The target was a protein annotated as the toxin of a HigA-family toxin/antitoxin module from the Bacteroidota/Chlorobiota group. Its site combined helices, strands and loops, and the binder was an antibody Fv with a heavy chain (HC) and a light chain (LC).

Target sequence: MQIDYSRNKLRKQLTNATELKKAYGVHAKRIANRLDDIAASPNLAVLIQIPAANCHQLSGKRKSEWAVAISGNYRLIFEIDCDPIPLLEDGGIETEAIDKIRILEIVDYH

Starting binder: VH: QITLKESGPTLVKPTQTLTLTCTFSGFSEEDYIVADSWIRQPPGKALEWLASIHLQDIKSYNPSLKSRLTVTKDTSKNQVVLTMTNMDPVDTATYYCARRDYLFREYWGQGTLVTVSS VL: DIQMTQSPSSLSTSVGDRVTITCRASQDILYWLAWYQQKPGKAPKLLIYDADYLQSGVASRFSGSGSGTDFTFTISSLQPEDVATYFCQQARYAPLTFGQGTKLEIK

Here is the predicted structure of the unmutated complex.
Amino acid sequence: MQIDYSRNKLRKQLTNATELKKAYGVHAKRIANRLDDIAASPNLAVLIQIPAANCHQLSGKRKSEWAVAISGNYRLIFEIDCDPIPLLEDGGIETEAIDKIRILEIVDYH
Amino acid sequence: QITLKESGPTLVKPTQTLTLTCTFSGFSEEDYIVADSWIRQPPGKALEWLASIHLQDIKSYNPSLKSRLTVTKDTSKNQVVLTMTNMDPVDTATYYCARRDYLFREYWGQGTLVTVSS
Amino acid sequence: DIQMTQSPSSLSTSVGDRVTITCRASQDILYWLAWYQQKPGKAPKLLIYDADYLQSGVASRFSGSGSGTDFTFTISSLQPEDVATYFCQQARYAPLTFGQGTKLEIK
């Protein structure tokens, strides 16, 4: 999938190995591996099926946002970068049609 | 108390269809579920993954068994159902359901032994 | 399918000893490996995921290491309650595949 970023600071941190290590320390390698998984996934349906990614959708006001696991309680939060979002006949998301996402943040679920 | 309970027949005849139901209880709305899975273990042998249901009703199946397996979810009943066609004595195993949540917590049922014999 | 080969198949050692179990994947699984403990008549319990990350509530004497194809599970000081069978499991690609297990006993 194509990966965009919500902020320039985040893009710089996540696309440069030195900045990634500086910002996230021991988590840097696992963040890089999840970014590789997203990049290597042709669509969202494939990413959802990666067991180690532990991909899930957030709830409430954040129900348009998704998360993948990094390590421990750390998560990479993203949104679907398609407008309009492709839907199935039953109103569910057509995840096979989603090939672009935007990374919003890296969080500690504590 | 979080629990998973496998239910269904403990004895089936060769060629019959097995239907197992996993019933979940004790989960809160804040416990976002990542995947529900069925895993079996033949006596004295390794665990074998059968099927999973992921977000957006995405289903994955063990390729060696895919033609015989169907997994479905009924959210209103907090249940996941496995159907396995054309049972054979080699399918004798303990069948587990398992759930993983957004924090990598895994919850397993106690397992149910299914014996396939004449 | 990715085959997971564990070694040894069984191990008998003393309380307080260091225990080492190895797991080899038939192809590169990065570090997407889990370790499970299964006691007789019980379901498996997840101890370690992502090769080296200890699940919450799991004792600190358990650890894991490795990446690529070769992985190690260690109990730093064996306790009586650690008598169980231990399995590795790869999480990179479906089908998810498990090692045959290592049966751990106390002398």

All structures and effects on binding were computed by a predictive model rather than measured. Residues were numbered sequentially along each chain, not by an antibody scheme. Initially, HC covered the region around target Gln49, Asn54 and His56, while LC met target Arg30, Pro51 and Ala52. Each round was compared with the baseline, the best design up to that point.

In round one, the variant with HC His54 to Asp and HC Arg100 to Asn was predicted to lose much affinity. The histidine had rested against target Ile48 and Gln49, and the arginine against target Asn54. No reliable pose emerged, and the loss could not be assigned to either swap.

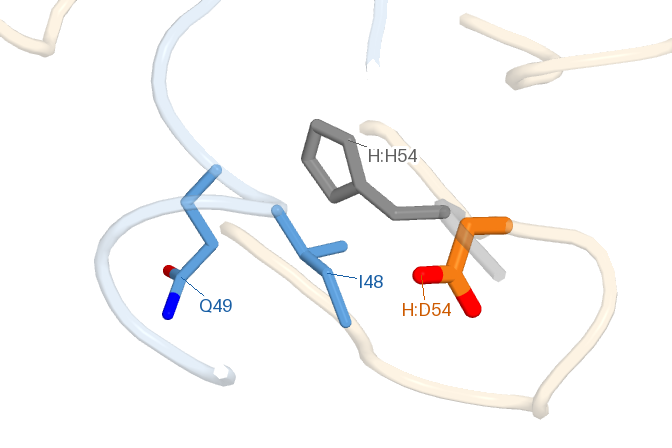
HC His54 to Asp, overlaid on the earlier pose near target Ile48 and Gln49, with the old side chain gray, the new one orange and target residues blue. These views use one predicted model apiece and draw its polar contacts as dashes; some don't hold up in repeat predictions, and the text doesn't count them.

When HC Phe104 to Ile was introduced in CDR-H3, the model showed steady binding, and the baseline was kept. The ring had packed against target Asn54 and Ala69, which isoleucine only grazed, suggesting that aromatic packing here was dispensable.

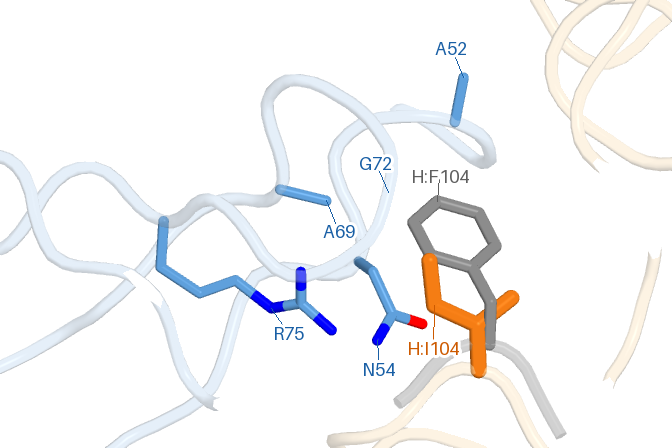
HC Phe104 to Ile near target Asn54 and Ala69.

Once HC Val34 to Asp and HC Phe104 to Asn were in place, the binder was predicted to bind far more loosely. Both original side chains had lain against target Asn54, and the valine also against target His56. Polar replacements may have been costly to bury, although the variant could not be placed with confidence.

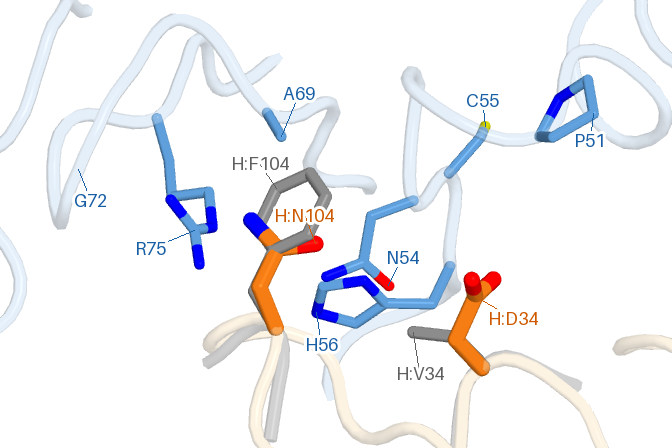
HC Val34 to Asp and HC Phe104 to Asn near target Asn54, His56 and Ala69.

It seemed that HC Phe104 to Gln with LC Arg92 to Leu left predicted affinity lower. The swaps removed the ring beside target Ala69 and a positive charge that skirted target Ile50 and Pro51. The pose was too uncertain to explain the decline.

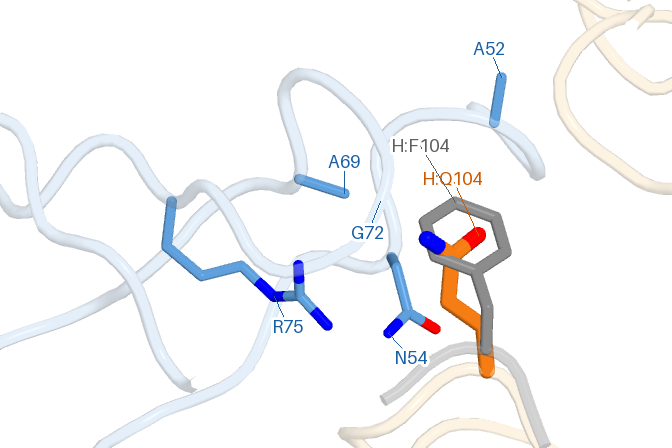
HC Phe104 to Gln near target Asn54 and Ala69.

The complex bearing HC Phe104 to Leu and LC Tyr31 to Phe was predicted to be looser than the baseline. The tyrosine had leaned on target Arg30. Both swaps were chemically conservative, yet no dependable pose resulted, and the cause remained open.

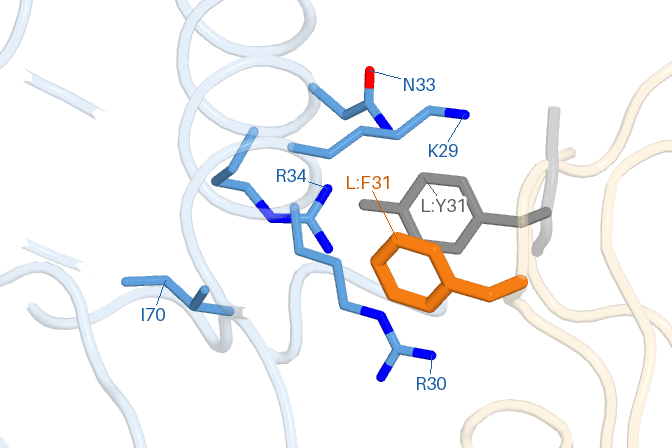
LC Tyr31 to Phe near target Lys29, Arg30 and Asn33.

In round six, the variant with HC Val34 to Gln and HC Tyr102 to Ser was expected to lose considerable affinity. Both original residues had touched target His56, and the tyrosine also target Tyr109. Lost nonpolar packing was a plausible cause, but the new contacts could not be established.

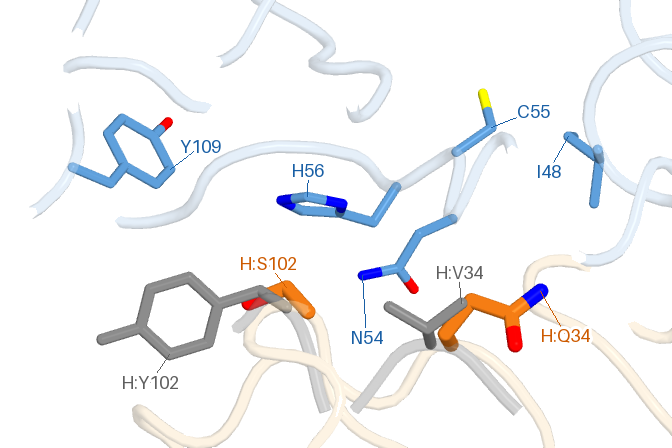
HC Val34 to Gln and HC Tyr102 to Ser near target Asn54, His56 and Tyr109.

When HC Tyr102 to Glu and LC Ala94 to Tyr were introduced, the model showed far tighter binding, and the pair entered the baseline. Glutamate gave up packing against target Tyr109 but hydrogen-bonded to target His56 and added a backbone hydrogen bond with target Asn54. In CDR-L3, the new tyrosine covered target Gln49 and Pro51, where alanine had made no stable contact. HC Ser60 also gained a hydrogen bond to target Gln49. Better polar pairing, added ring surface or both could have produced the gain.

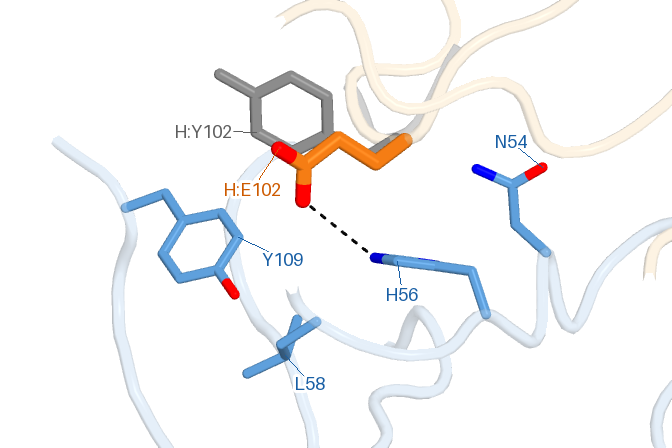
HC Tyr102 to Glu near target Asn54, His56 and Tyr109.

LC Asp50 to Trp, in CDR-L2, appeared to leave predicted affinity lower. Tryptophan kept the backbone hydrogen bond with target Arg30, added a bond to the backbone of target Ala52, and packed against target Ala69, Ser71 and Gly72. However, HC Phe104 lost target Ala69 and HC Leu55 lost target His56, so the bulky ring may have made its contacts at the expense of others.

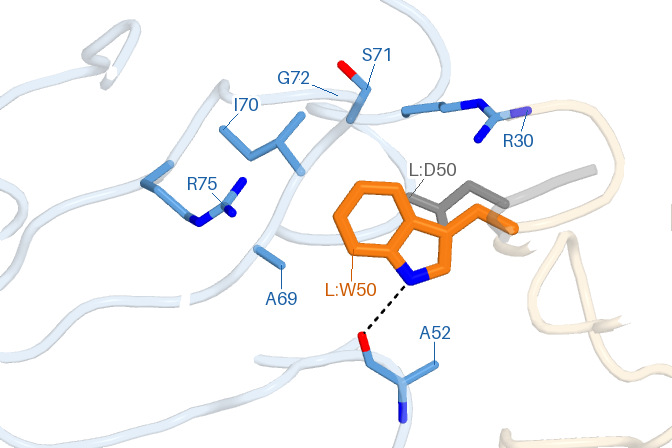
LC Asp50 to Trp near target Arg30, Ala52, Ala69 and Gly72.

The complex bearing LC Asp52 to Gln and LC Tyr93 to Lys was modelled as tighter and became the baseline. A salt bridge to target Arg30 gave way to a hydrogen bond from glutamine, while the lysine only brushed target Pro51. LC Tyr31 gained packing against target Lys29, and LC Tyr53 against target Arg30. That packing may have outweighed the lost charge pair, though neither swap was tested alone.

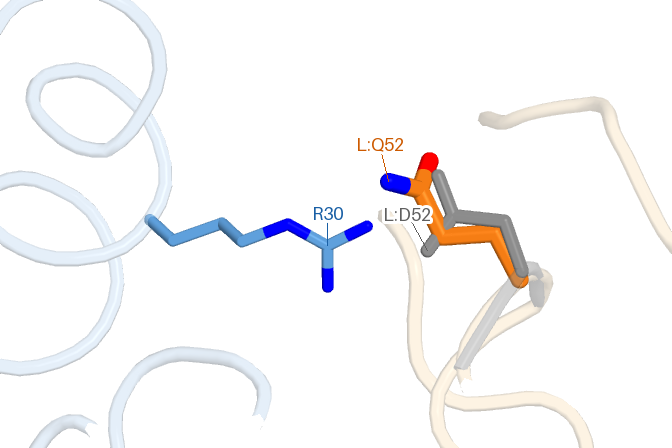
LC Asp52 to Gln near target Arg30.

In round ten, the variant with HC Phe104 to Leu and LC Tyr53 to Trp was predicted to lose much affinity. Leucine retained target Asn54 but not Ala69, and tryptophan scarcely reached target Arg30, Ser71 and Gly72, against which tyrosine had packed. The larger ring apparently fitted less well, but its share of the loss was unknown.

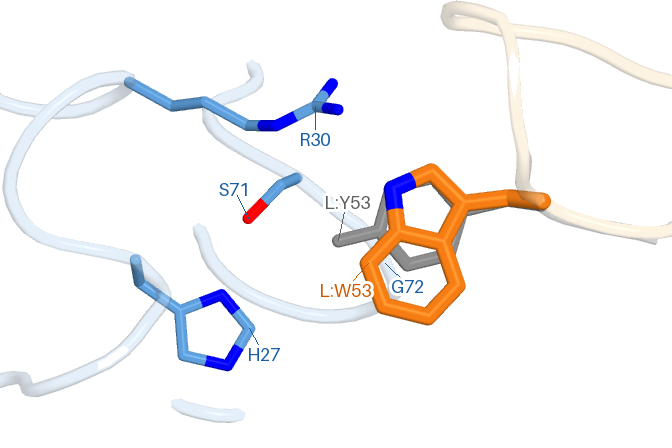
LC Tyr53 to Trp near target Arg30, Ser71 and Gly72.

When LC Tyr53 to Ser was introduced alone, the model showed looser binding. Serine made no lasting contact, and LC Gln52 lost its hydrogen bond to target Arg30. The tyrosine therefore probably both covered this patch and steadied its neighbour.

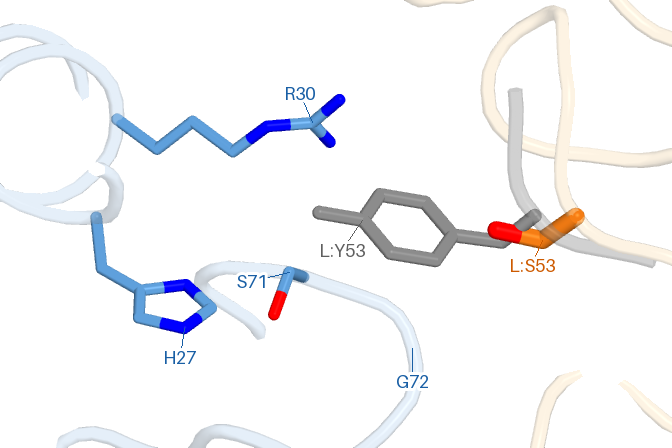
LC Tyr53 to Ser near target Arg30, Ser71 and Gly72.

Once HC Arg100 to Lys and the framework swap LC Tyr49 to Asn were made, the binder was expected to bind far more loosely. Arginine and lysine alike only grazed target Pro51 and Asn54, while asparagine lost the tyrosine's faint contact with target Gly72. These small differences explained little. However, LC Tyr31, Gln52 and Tyr53 lost contacts with target Lys29 or Arg30, suggesting an indirect disturbance of the LC loops.

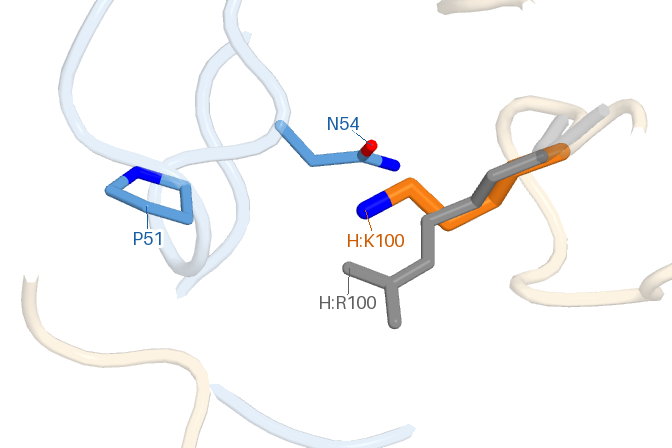
HC Arg100 to Lys near target Pro51 and Asn54.

It seemed that LC Trp32 to Ala, in CDR-L1, left predicted affinity higher, and the swap joined the baseline. Tryptophan had pressed against target Arg34 and Ala52, whereas alanine hardly met the latter. Elsewhere, HC Glu102 hydrogen-bonded to target His56, HC Gln56 traded target Ile93 and Thr95 for Trp66, and LC Arg92 approached the like-charged target Arg34. Removing bulk may have let the interface settle, although these mixed changes gave no clear explanation.

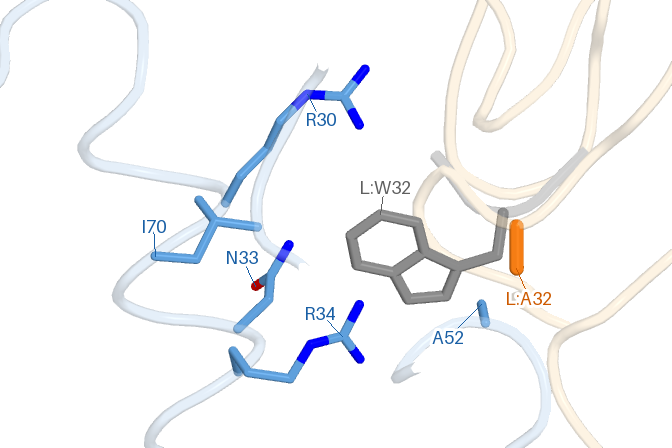
LC Trp32 to Ala near target Arg34 and Ala52.

The complex bearing HC Tyr32 to His and HC Gln56 to Phe was predicted to be about as tight as the baseline, which was retained. Histidine lost packing against target Leu58 but hydrogen-bonded to target Ser59. Phenylalanine kept target Trp66 and exchanged target Ile48 for Gly92 and Ile93, so gains and losses may have balanced.

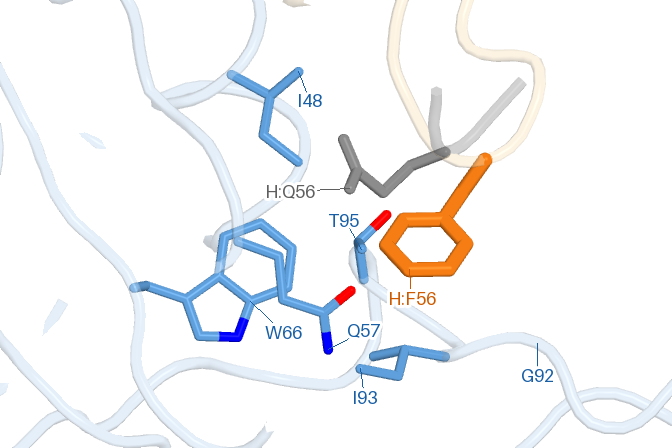
HC Gln56 to Phe near target Ile48, Trp66, Gly92 and Ile93.

The variant with HC Tyr32 to His alone was predicted to keep the affinity of the baseline and was not carried forward. A hydrogen bond to target Ser59 replaced packing against target Leu58 and Ser59. This implied that both swaps of the preceding round were roughly neutral.

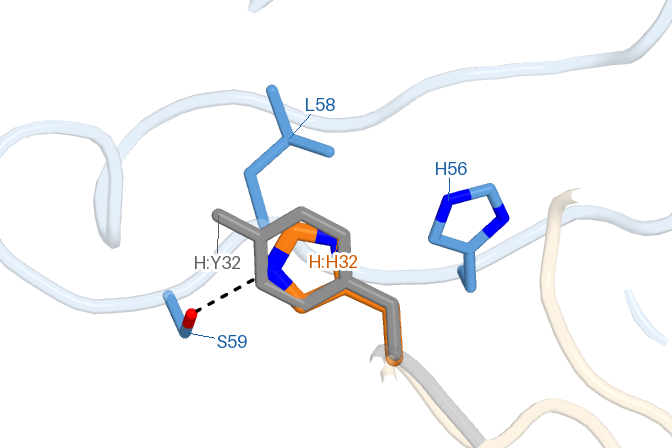
HC Tyr32 to His near target Leu58 and Ser59.

When HC Val34 to Leu and LC Tyr94 to Glu were introduced, the model showed far looser binding. Leucine preserved packing against target Asn54 and His56, but glutamate lost target Pro51 and barely reached target Gln49. HC His54 also lost target Ile48. Removal of the ring was a plausible cause, though crowding by leucine could not be excluded.

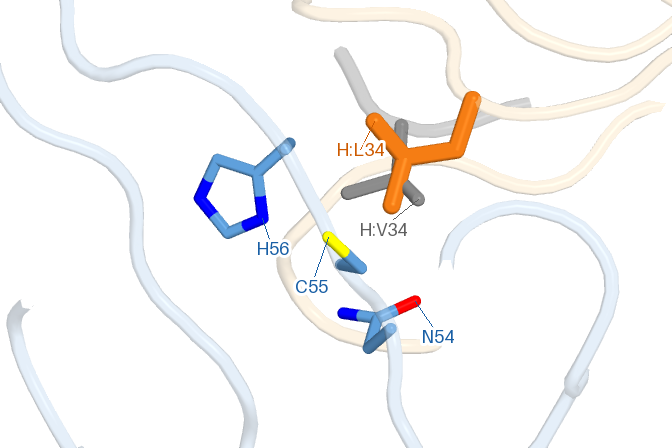
HC Val34 to Leu near target Asn54 and His56.

The best design overall came from round thirteen and carried HC Tyr102 to Glu together with LC Trp32 to Ala, Asp52 to Gln, Tyr93 to Lys and Ala94 to Tyr. Its interface was confidently modelled, and its predicted binding was far stronger than that of the starting binder.

Final binder: VH: QITLKESGPTLVKPTQTLTLTCTFSGFSEEDYIVADSWIRQPPGKALEWLASIHLQDIKSYNPSLKSRLTVTKDTSKNQVVLTMTNMDPVDTATYYCARRDELFREYWGQGTLVTVSS VL: DIQMTQSPSSLSTSVGDRVTITCRASQDILYALAWYQQKPGKAPKLLIYDAQYLQSGVASRFSGSGSGTDFTFTISSLQPEDVATYFCQQARKYPLTFGQGTKLEIK

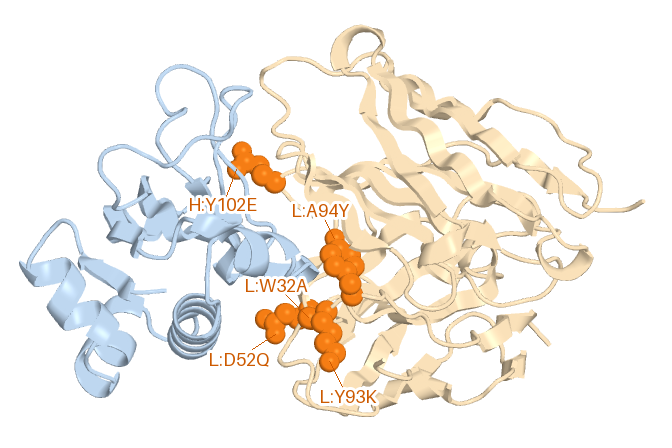
The whole final complex, with the target pale blue, the binder pale orange and side chains differing from the start as orange spheres.

Taken together, the predictions favored a hydrogen-bonding glutamate at HC 102 beside target His56, combined with a tyrosine at LC 94 over target Gln49 and Pro51. Around target Arg30 they favored tyrosine at LC 53, a small side chain at LC 32, and glutamine at LC 52, which was tested only alongside LC Lys93. HC Val34, His54 and Arg100 and LC Tyr49 seemed best retained, on the evidence of paired swaps alone. Histidine at HC 32, phenylalanine at HC 56 and isoleucine at HC 104 were tolerated. The predictions disfavored tryptophan at LC 50, serine at LC 53 and, less certainly, tryptophan at LC 53 and leucine or polar residues at HC 104. Fit with neighbouring residues appeared to matter more than the extent of any one side chain's contact.